# Antibody variants against a Paenibacillus XRE family regulator

A charged protein surface poses a chemical problem: its side chains are well solvated, and a binder must compensate for the water it displaces. The site considered here, on a putative XRE family transcriptional regulator from Paenibacillus, combines helices bearing lysine, arginine and acidic residues with a loop that presents a tryptophan. All structures and effects described are computed rather than measured, each outcome reflecting how a prediction rates the modelled interface.

Target sequence: MLVWMLRKVMAERGIWSGAALSRLLRERANYILSAPSISALMNGQPRQMKAETLDALCTALDCTPNDLWVHTSPMKKKGVK

Starting antibody Fv: VH: QVQLQESGPGLVKPSETLSLTCTVSGFSASKSTVHWVRQAPGKGLEWLGVILGNFNVNYNTPFTSRLTISVDTSKNQFSLKLSSVTAADTAVYYCARAGKGGMDHWGQGTLVTVSS VL: EIVLTQSPDFQSVTPKEKVTITCRASQSIDDMLHWYQQKPDQSPKLLIKHASTLASGIPSRFSGSGSGTDFTLTINSLEAEDAATYYCQQDFEPPYTFGQGTKLEIK

Modelled complex:
């Protein structure tokens, strides 16, 4: 099962607003997402996304894809290393 | 190894500015999230604010007019300035690095006493 | 602002016993609650992150549970070195807030 972690990863960096995430994407990743797209990522559970969007989020937040989409085995509880 | 250490004057006069430095090693200040937390003698923990490298800073609401948190990435140092201090600002001041959930590394803290 | 209320404020406990400390949030914070231990004259130390995940280097006698508004820290066989004040803290939304603390003493 995949769990979407964007808001937690943002909280770890001391940011909570879509405006702050948008600015971080532009400044660190040279990447533009619309306000609705950012809101959907922050408040929803994405079923898919472009690889370049995932790459930009990782660059902006200084994290890995595994930090944003955490996989847990059906035989395991919450995934924490 | 990750380390944070607070430093500054132990005594500050009322109405003056409290100025503290947090020197970090084992990680880059430019990519890190650092919090400032204080604790008045015998009291609980109070969050003051957070800074993400040189990108963004957020302050706890009561402090927005008096508090400045900044970073000098070339020195791997964070700074806190609290203006117009009173006896209520007497506390141990901590800097702490955000981890993957929570603040996973803390400085030793430095006591600042506000007294005439 | 999200208020975290801990219970009890103080507890005197016997070694080897099970100890439970609660933290109640004034609104749902999902699992974005963390627990810290602070021994006298020391800095806080992260024990539990995201309600239930043990932080690195923390003994397995510590555990956490809960989500939403009700959270619990459990020490499953108290040791003398566990005498400390325990705080919960949320990072669901700013300002970050701490509970008022729970002081444990050993009898």
């Amino acid at each position: 099962m995949l769990v979407w972690m964007l808001r937690k990863v943002m909280a770890e960096r001391g940011i909570w607003s879509g405006a702050a995430l948008s600015r971080l994407l532009r400044e660190r990743a040279n990447y533009i997402l619309s306000a609705p797209s950012i809101s959907a990522l922050m408040n929803g559970q994405p079923r898919q996304m472009k690889a370049e969007t995932l790459d930009a989020l990782c660059t902006a937040l200084d994290c890995t894809p595994n930090d944003l989409w955490v996989h847990t085995s059906p035989m395991k509880k919450k995934g924490v290393k | 190894q990750v380390q944070l250490q607070e430093s500054g004057p132990g005594l500050v006069k009322p109405s003056e500015t409290l100025s503290l430095t947090c020197t970090v090693s084992g990680f880059s200040a430019s990519k890190s999230t650092v919090h400032w937390v204080r604790q008045a003698p015998g009291k609980g923990l109070e969050w003051l604010g957070v800074i993400l490298g040189n990108f963004n800073v957020n302050y706890n609401t009561p402090f927005t007019s008096r508090l400045t948190i900044s970073v000098d990435t070339s020195k791997n140092q964070f700074s806190l300035k609290l203006s117009s201090v009173t006896a209520a600002d007497t506390a141990v001041y901590y800097c702490a690095r955000a981890g993957k959930g929570g603040m996973d590394h803390w400085g030793q803290g430095t006591l600042v006493t506000v007294s005439s | 602002e999200i208020v975290l209320t801990q219970s009890p404020d103080f507890q005197s406990v016997t070694p080897k016993e099970k100890v439970t400390i609660t933290c109640r949030a004034s609104q749902s914070i999902d699992d974005m609650l963390h627990w810290y231990q602070q021994k006298p004259d020391q800095s806080p130390k992260l024990l539990i992150k995201h309600a239930s995940t043990l932080a690195s280097g923390i003994p397995s006698r510590f555990s956490g549970s809960g989500s939403g508004t009700d959270f619990t820290l459990t020490i499953n066989s108290l040791e003398a070195e566990d005498a400390a004040t325990y705080y919960c803290q949320q990072d669901f939304e700013p300002p970050y807030t701490f509970g008022q603390g729970t002081k444990l003493e050993i009898k």

Numbering is sequential along each chain. Antibody residues are labelled heavy or light, and all others belong to the target. Each round mutates the parent, meaning the best design so far.

At the start, heavy V50 and N58 and light P94 and Y96 surround target W16. Heavy T33 hydrogen bonds to the backbone of target E12 and R13. Salt bridges join heavy K100 to target D67 and light D31 to target K8.

## The tryptophan loop and its flanking helices

Round 1 combines light E93->I and light P94->Y in CDR-L3 and is strongly disfavored by the calculation. In the parent, light P94 rests against target W16, which light E93 only grazes. The variant cannot be placed reliably, perhaps because proline supplies both a contact and a constraint on loop shape.

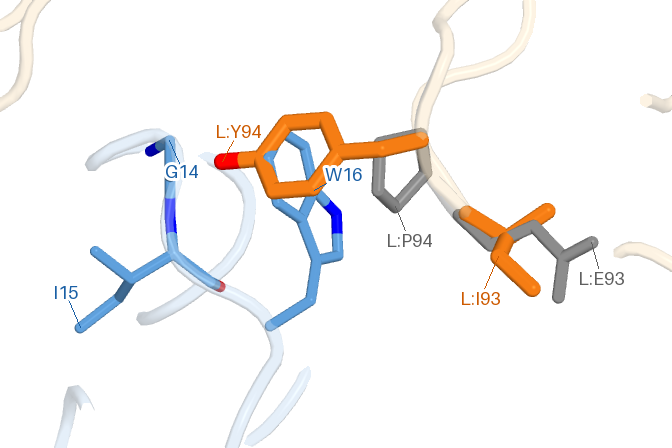
Light P94->Y and E93->I are overlaid on the parent pose near target W16, with old side chains gray, new ones orange and target residues blue. Only one of the repeated predictions is pictured each time, with dashes for its possible hydrogen bonds; only those that persist from model to model count as bonds in the text.

Round 2 introduces heavy F55->I, heavy N56->D and light D31->N, which the calculation favors. In CDR-H2, heavy I55 keeps the contacts with target L24 and E27 and adds a backbone hydrogen bond to R23. Heavy D56 turns a hydrogen bond with R23 into a salt bridge. Light N31 gives up the salt bridge to target K8, but light D30 takes it over, plausibly offsetting the loss. This variant becomes the parent.

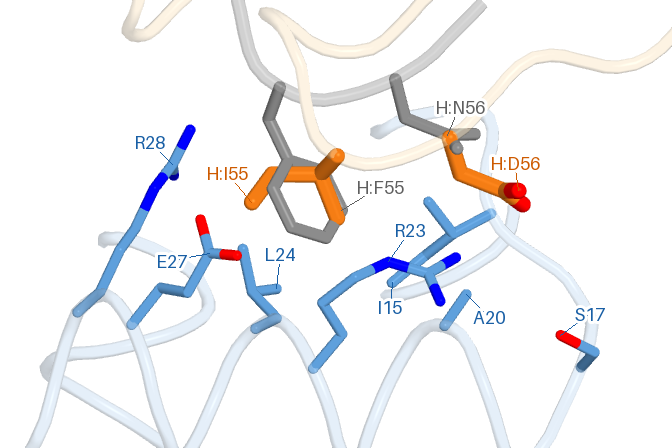
Heavy F55->I and N56->D appear with target I15, A20, R23, L24 and E27.

Round 3, light N31->D with light M32->Y, is disfavored. Light D31 regains its salt bridge to target K8. Where methionine touches K8 and E12, the tyrosine touches K8 and A11 and bonds to the K8 backbone. However, heavy V50 and N58 lose contact with target G14, suggesting that the change in CDR-L1 disturbs the fit elsewhere.

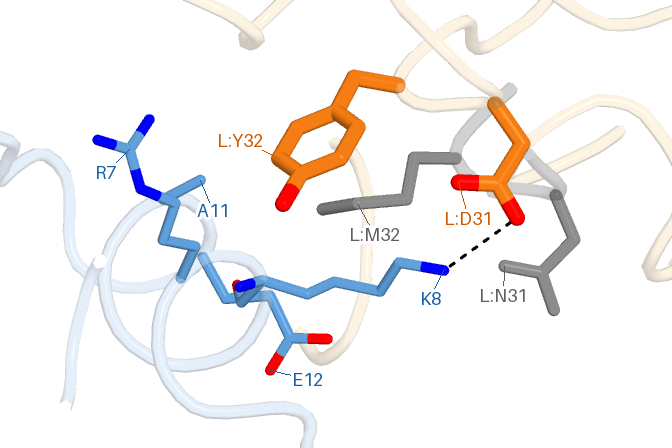
Light M32->Y and N31->D are shown beside target R7, K8, A11 and E12.

Round 4 pairs heavy D56->N with light M32->Y, and the calculation strongly disfavors it. The mutations remove the charge facing target R23 and put a rigid ring at the position facing K8 and E12. No dependable complex emerges to show which matters more.

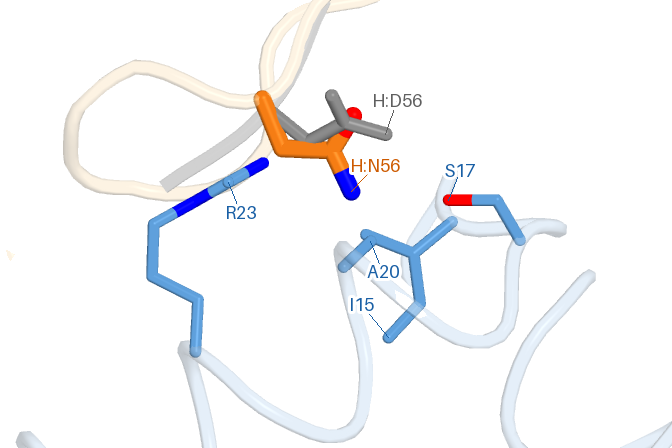
Heavy D56->N is overlaid on the parent pose near target I15, A20 and R23.

Round 5 makes heavy K31->N, light I29->V and light M32->Y and is also strongly disfavored, with an uncertain binding geometry. In the parent, heavy K31 only brushes target R28 and light I29 has no lasting contact. Suspicion falls on the recurring tyrosine, although light I29 may support its own loop.

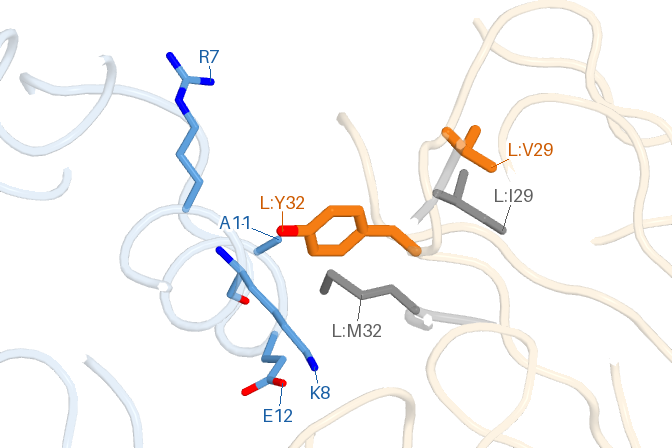
Light M32->Y and I29->V appear with target R7, K8, A11 and E12.

## Backbone contacts and charged edges

In round 6, heavy L52->D, heavy K100->Y and light D91->F are strongly disfavored. The parent's heavy L52 lies against target I15 and L24, heavy K100 pairs with D67, and light D91 skims A11 and E12. Placing a carboxylate beside nonpolar groups and removing a salt bridge could both be costly, but the variant's structure is too uncertain to confirm this.

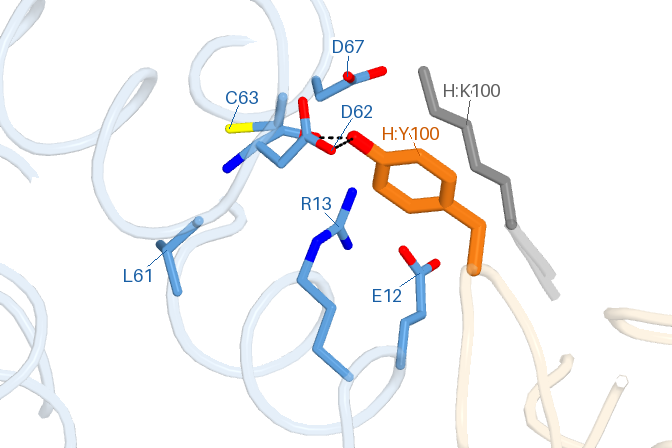
Heavy K100->Y is shown with target E12, R13, D62 and D67.

Round 7 joins light M32->Y to light Y96->L, a pair the calculation heavily disfavors. Leucine lacks the hydroxyl that lets light Y96 bond to the target A11 backbone, and the methionine against K8 is again replaced. The model settles on no clear arrangement, and neither mutation is isolated.

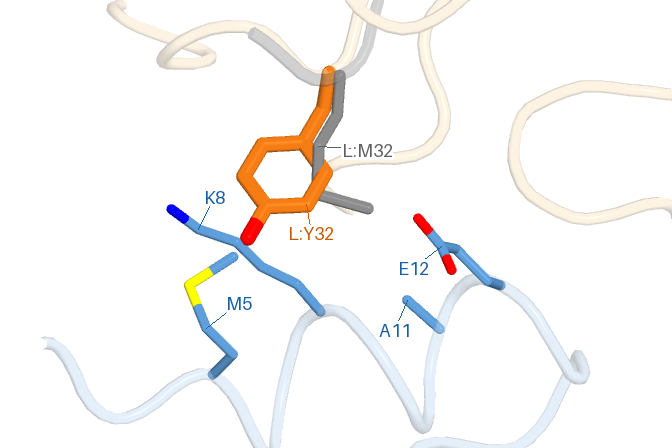
Light M32->Y is superimposed on the parent pose beside target K8, A11 and E12.

Round 8 brings heavy T33->H, heavy N58->T and heavy G101->K and is strongly disfavored. In the parent, heavy T33 and N58 bond to the backbone of target R13 and G14, respectively, while heavy G101 sits close to E12. Such bonds depend on side-chain reach, so altered lengths or crowding may explain why no reliable placement results.

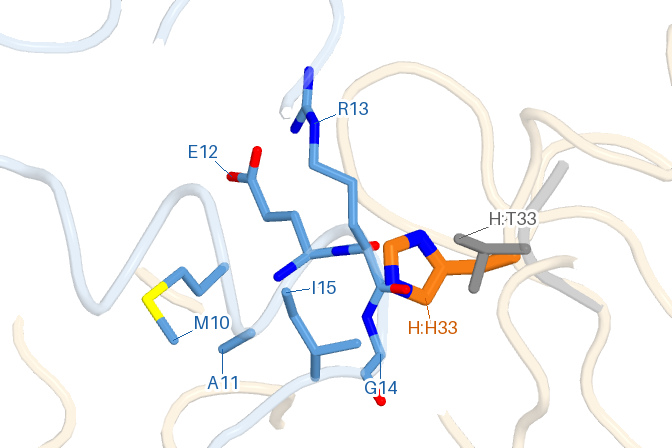
Heavy T33->H is overlaid on the parent pose near target E12, R13 and G14.

With light D30->E and light Y96->L, round 9 is strongly disfavored by the calculation. Glutamate keeps the charge that pairs with target K8 but lengthens the side chain, while leucine cannot maintain the bond to A11. The complex is poorly defined, leaving the cause open.

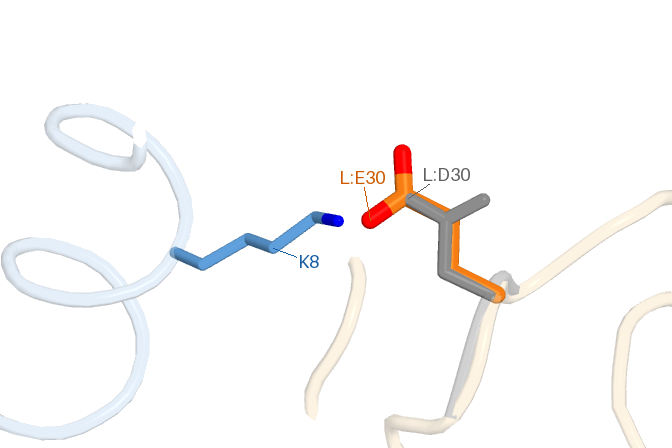
Light D30->E is laid onto the parent pose beside target K8.

Round 10 tests heavy L52->H and light Y96->R, which are strongly disfavored. A polar ring replaces the leucine against target I15 and L24, and a charge replaces the tyrosine bonded to A11. Both may be costly to desolvate, though there is no trustworthy structure to inspect.

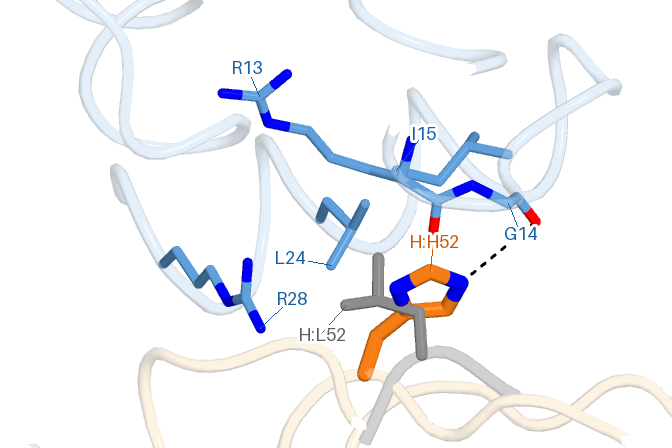
Heavy L52->H appears with target R13, I15, L24 and R28.

Round 11 carries heavy S30->Q and light Y96->K, and the calculation disfavors it. Heavy Q30 retains the backbone hydrogen bond to target R28. Light K96 keeps the bond to A11 and touches W16, which gains heavy V50 and N58 as neighbors but loses light E93. These contacts do not explain the decline.

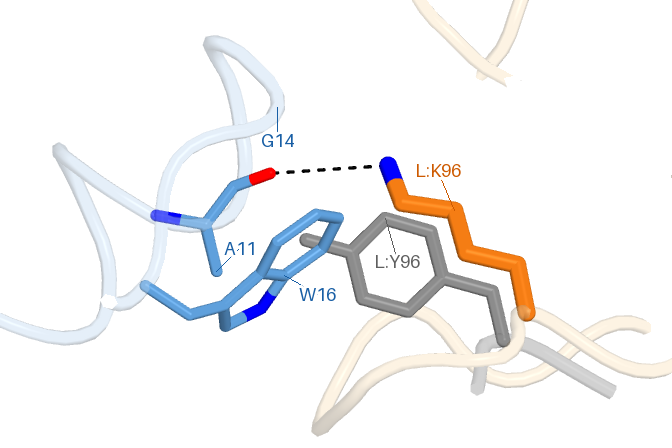
Light Y96->K is shown beside target A11, G14 and W16.

In round 12, heavy I55->L, light M32->E and light D91->M are heavily disfavored, and the variant has no well-defined placement. Leucine changes the branching against target L24, and light D91 has little contact to lose. Glutamate at light 32 could pair with target K8 but might be repelled by neighboring E12.

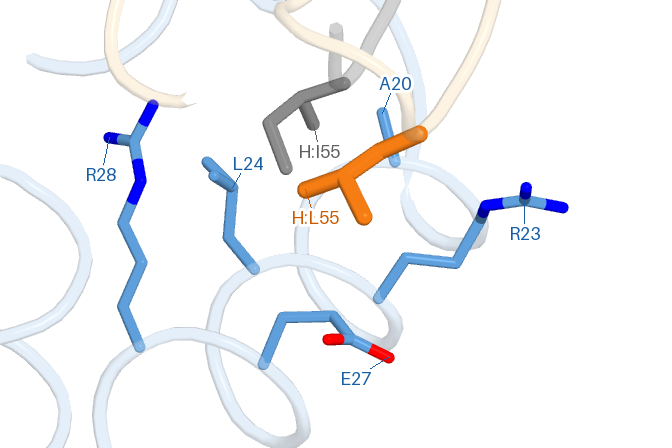
Heavy I55->L appears with target R23, L24, E27 and R28.

Round 13 combines heavy G99->R with light M32->Y and is strongly disfavored. The arginine finds no steady partner, whereas glycine lightly touches target E12. The tyrosine again bonds to the K8 backbone, but light D30 loses its salt bridge to K8, apparently a poor exchange.

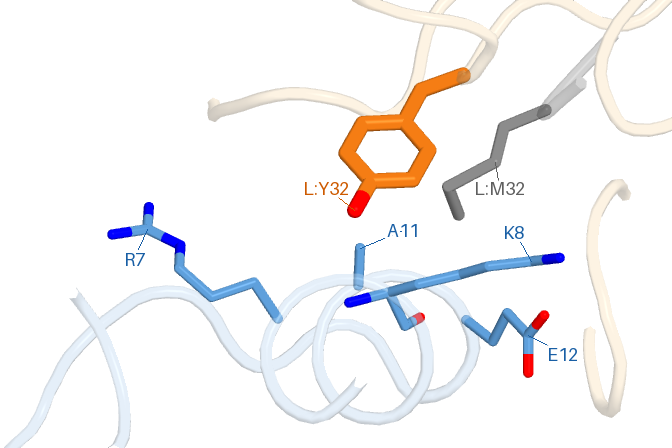
Light M32->Y is shown against target R7, K8, A11 and E12.

## CDR-H2 and the surrounding loops

Round 14 pairs heavy D56->N with light Y96->L and is favored by the calculation. Heavy N56 holds target R23 by a hydrogen bond in place of the salt bridge. Light L96 trades the A11 bond for contact with W16, joined by heavy V50, and light N31 now bonds to K8. Nonpolar packing around the indole may outweigh the lost polar contacts. Both mutations carry forward, and their poor showing in rounds 4, 7 and 9 appears to depend on their companions.

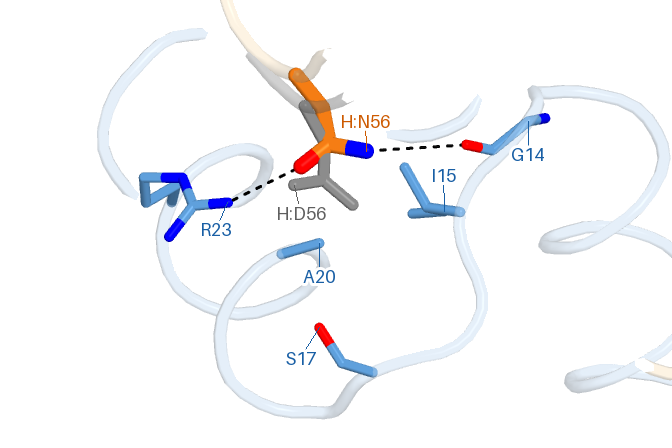
Heavy D56->N appears with target I15, A20 and R23.

Round 15, comprising heavy L52->F, heavy N58->D and light F92->V, is disfavored. Heavy F52 extends leucine's contact with target L24 to R13, I15, R28 and L61, while the other two positions remain marginal to W16. More contact does not ensure a better design, and the new carboxylate near the indole may carry a cost.

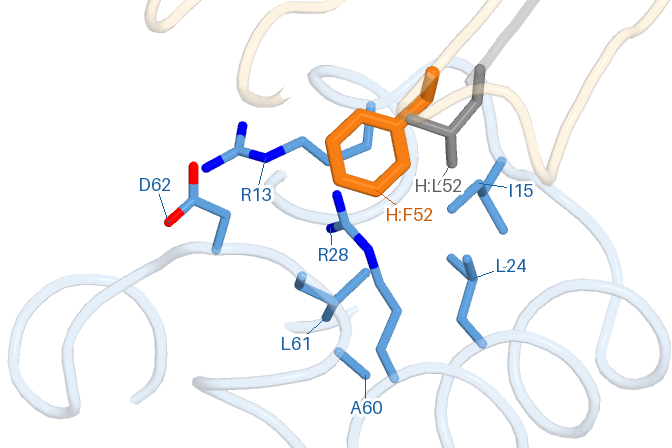
Heavy L52->F is shown among target R13, I15, L24, R28 and L61.

Round 16 introduces heavy S30->W, light M32->Q and light F92->V, a set the calculation strongly disfavors. In the parent, these positions respectively bond through backbone to target R28, lean on K8 and graze W16. No credible complex is obtained, but the result fits the earlier losses on replacing light M32.

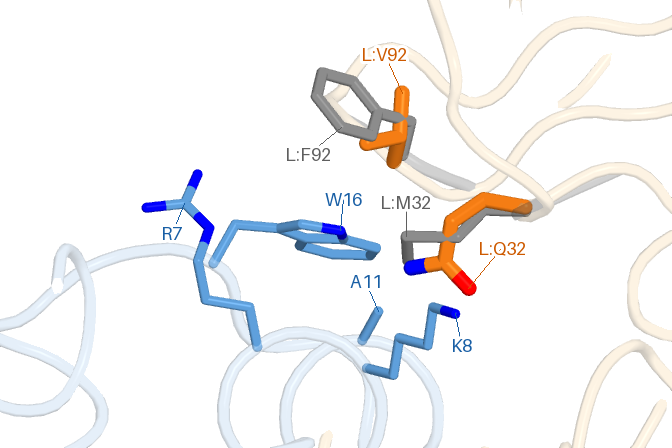
Light M32->Q and F92->V are overlaid on the parent pose near target R7, K8 and W16.

In round 17, heavy K31->W and heavy I55->M are neither favored nor disfavored, so the parent stays. Tryptophan makes fuller contact than lysine with target R28 and D62. Methionine keeps L24 and the backbone bond to R23 but exchanges packing against R23 and R28 for E27. The effects may be small or may cancel.

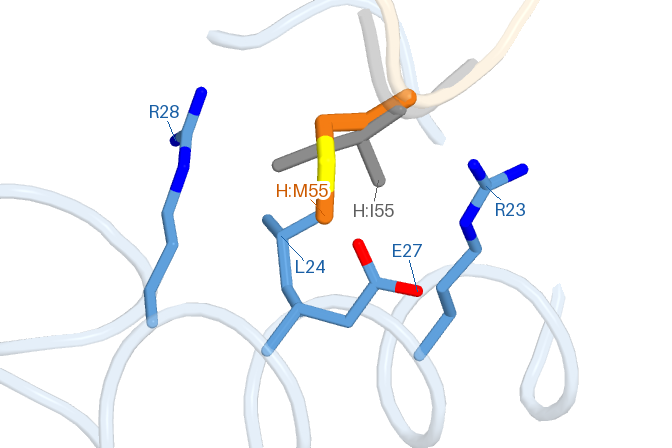
Heavy I55->M appears beside target R23, L24, E27 and R28.

Round 18 makes heavy L52->P and light N31->D, and the calculation favors the pair. Light D31 upgrades a hydrogen bond with target K8 to a salt bridge, while light M32 gains R7 and light H50 gains K8. Heavy P52 leaves L24 and only skims R13 and G14, and heavy T33 shifts its bond from the R13 backbone to that of E12. Proline may reshape CDR-H2, but its share cannot be separated from the aspartate's. Both are kept.

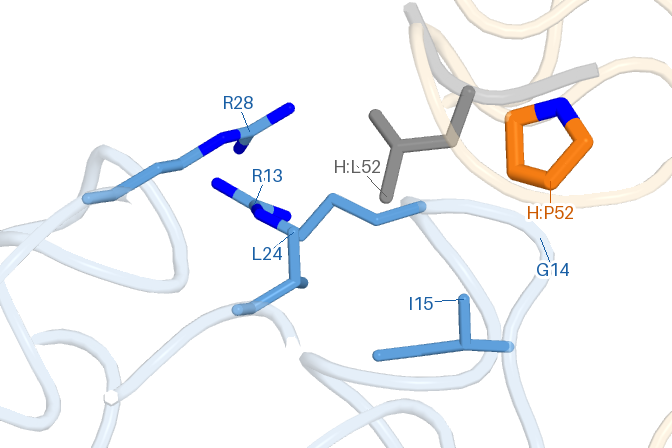
Heavy L52->P is shown with target R13, G14, I15 and L24.

## The interface as a whole

The round 18 variant is the best overall and is strongly favored over the start. It differs by heavy L52->P, heavy F55->I and light Y96->L, since heavy N56 and light D31 are restored.

Final antibody Fv: VH: QVQLQESGPGLVKPSETLSLTCTVSGFSASKSTVHWVRQAPGKGLEWLGVIPGNINVNYNTPFTSRLTISVDTSKNQFSLKLSSVTAADTAVYYCARAGKGGMDHWGQGTLVTVSS VL: EIVLTQSPDFQSVTPKEKVTITCRASQSIDDMLHWYQQKPDQSPKLLIKHASTLASGIPSRFSGSGSGTDFTLTINSLEAEDAATYYCQQDFEPPLTFGQGTKLEIK

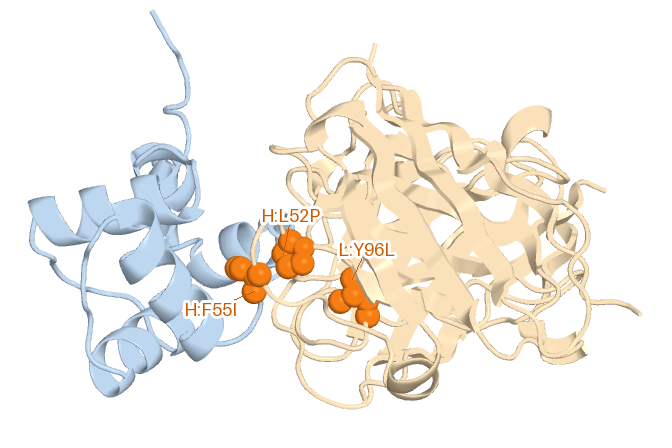
The final complex shows the target in pale blue and the antibody in pale orange, with side chains that differ from the start as orange spheres.

The predictions favor a largely nonpolar enclosure for target W16, built from heavy V50, light P94 and light L96, with a backbone hydrogen bond from light D91. Short polar side chains at heavy T33 and N58 engage the target backbone at E12 and G14. Complementary charges flank this center, with light D31 meeting K8 and heavy K100 meeting D67.

Beside target R7 and K8, the predictions favor flexible, nonpolar methionine at light 32, since every variant carrying tyrosine, glutamate or glutamine there is disfavored. They also argue against positive charge at light 96, aspartate or aromatic rings at heavy 52, and bulky replacements for light P94 or heavy G99 and G101. Because every round changes several residues, these preferences remain inferences from combinations.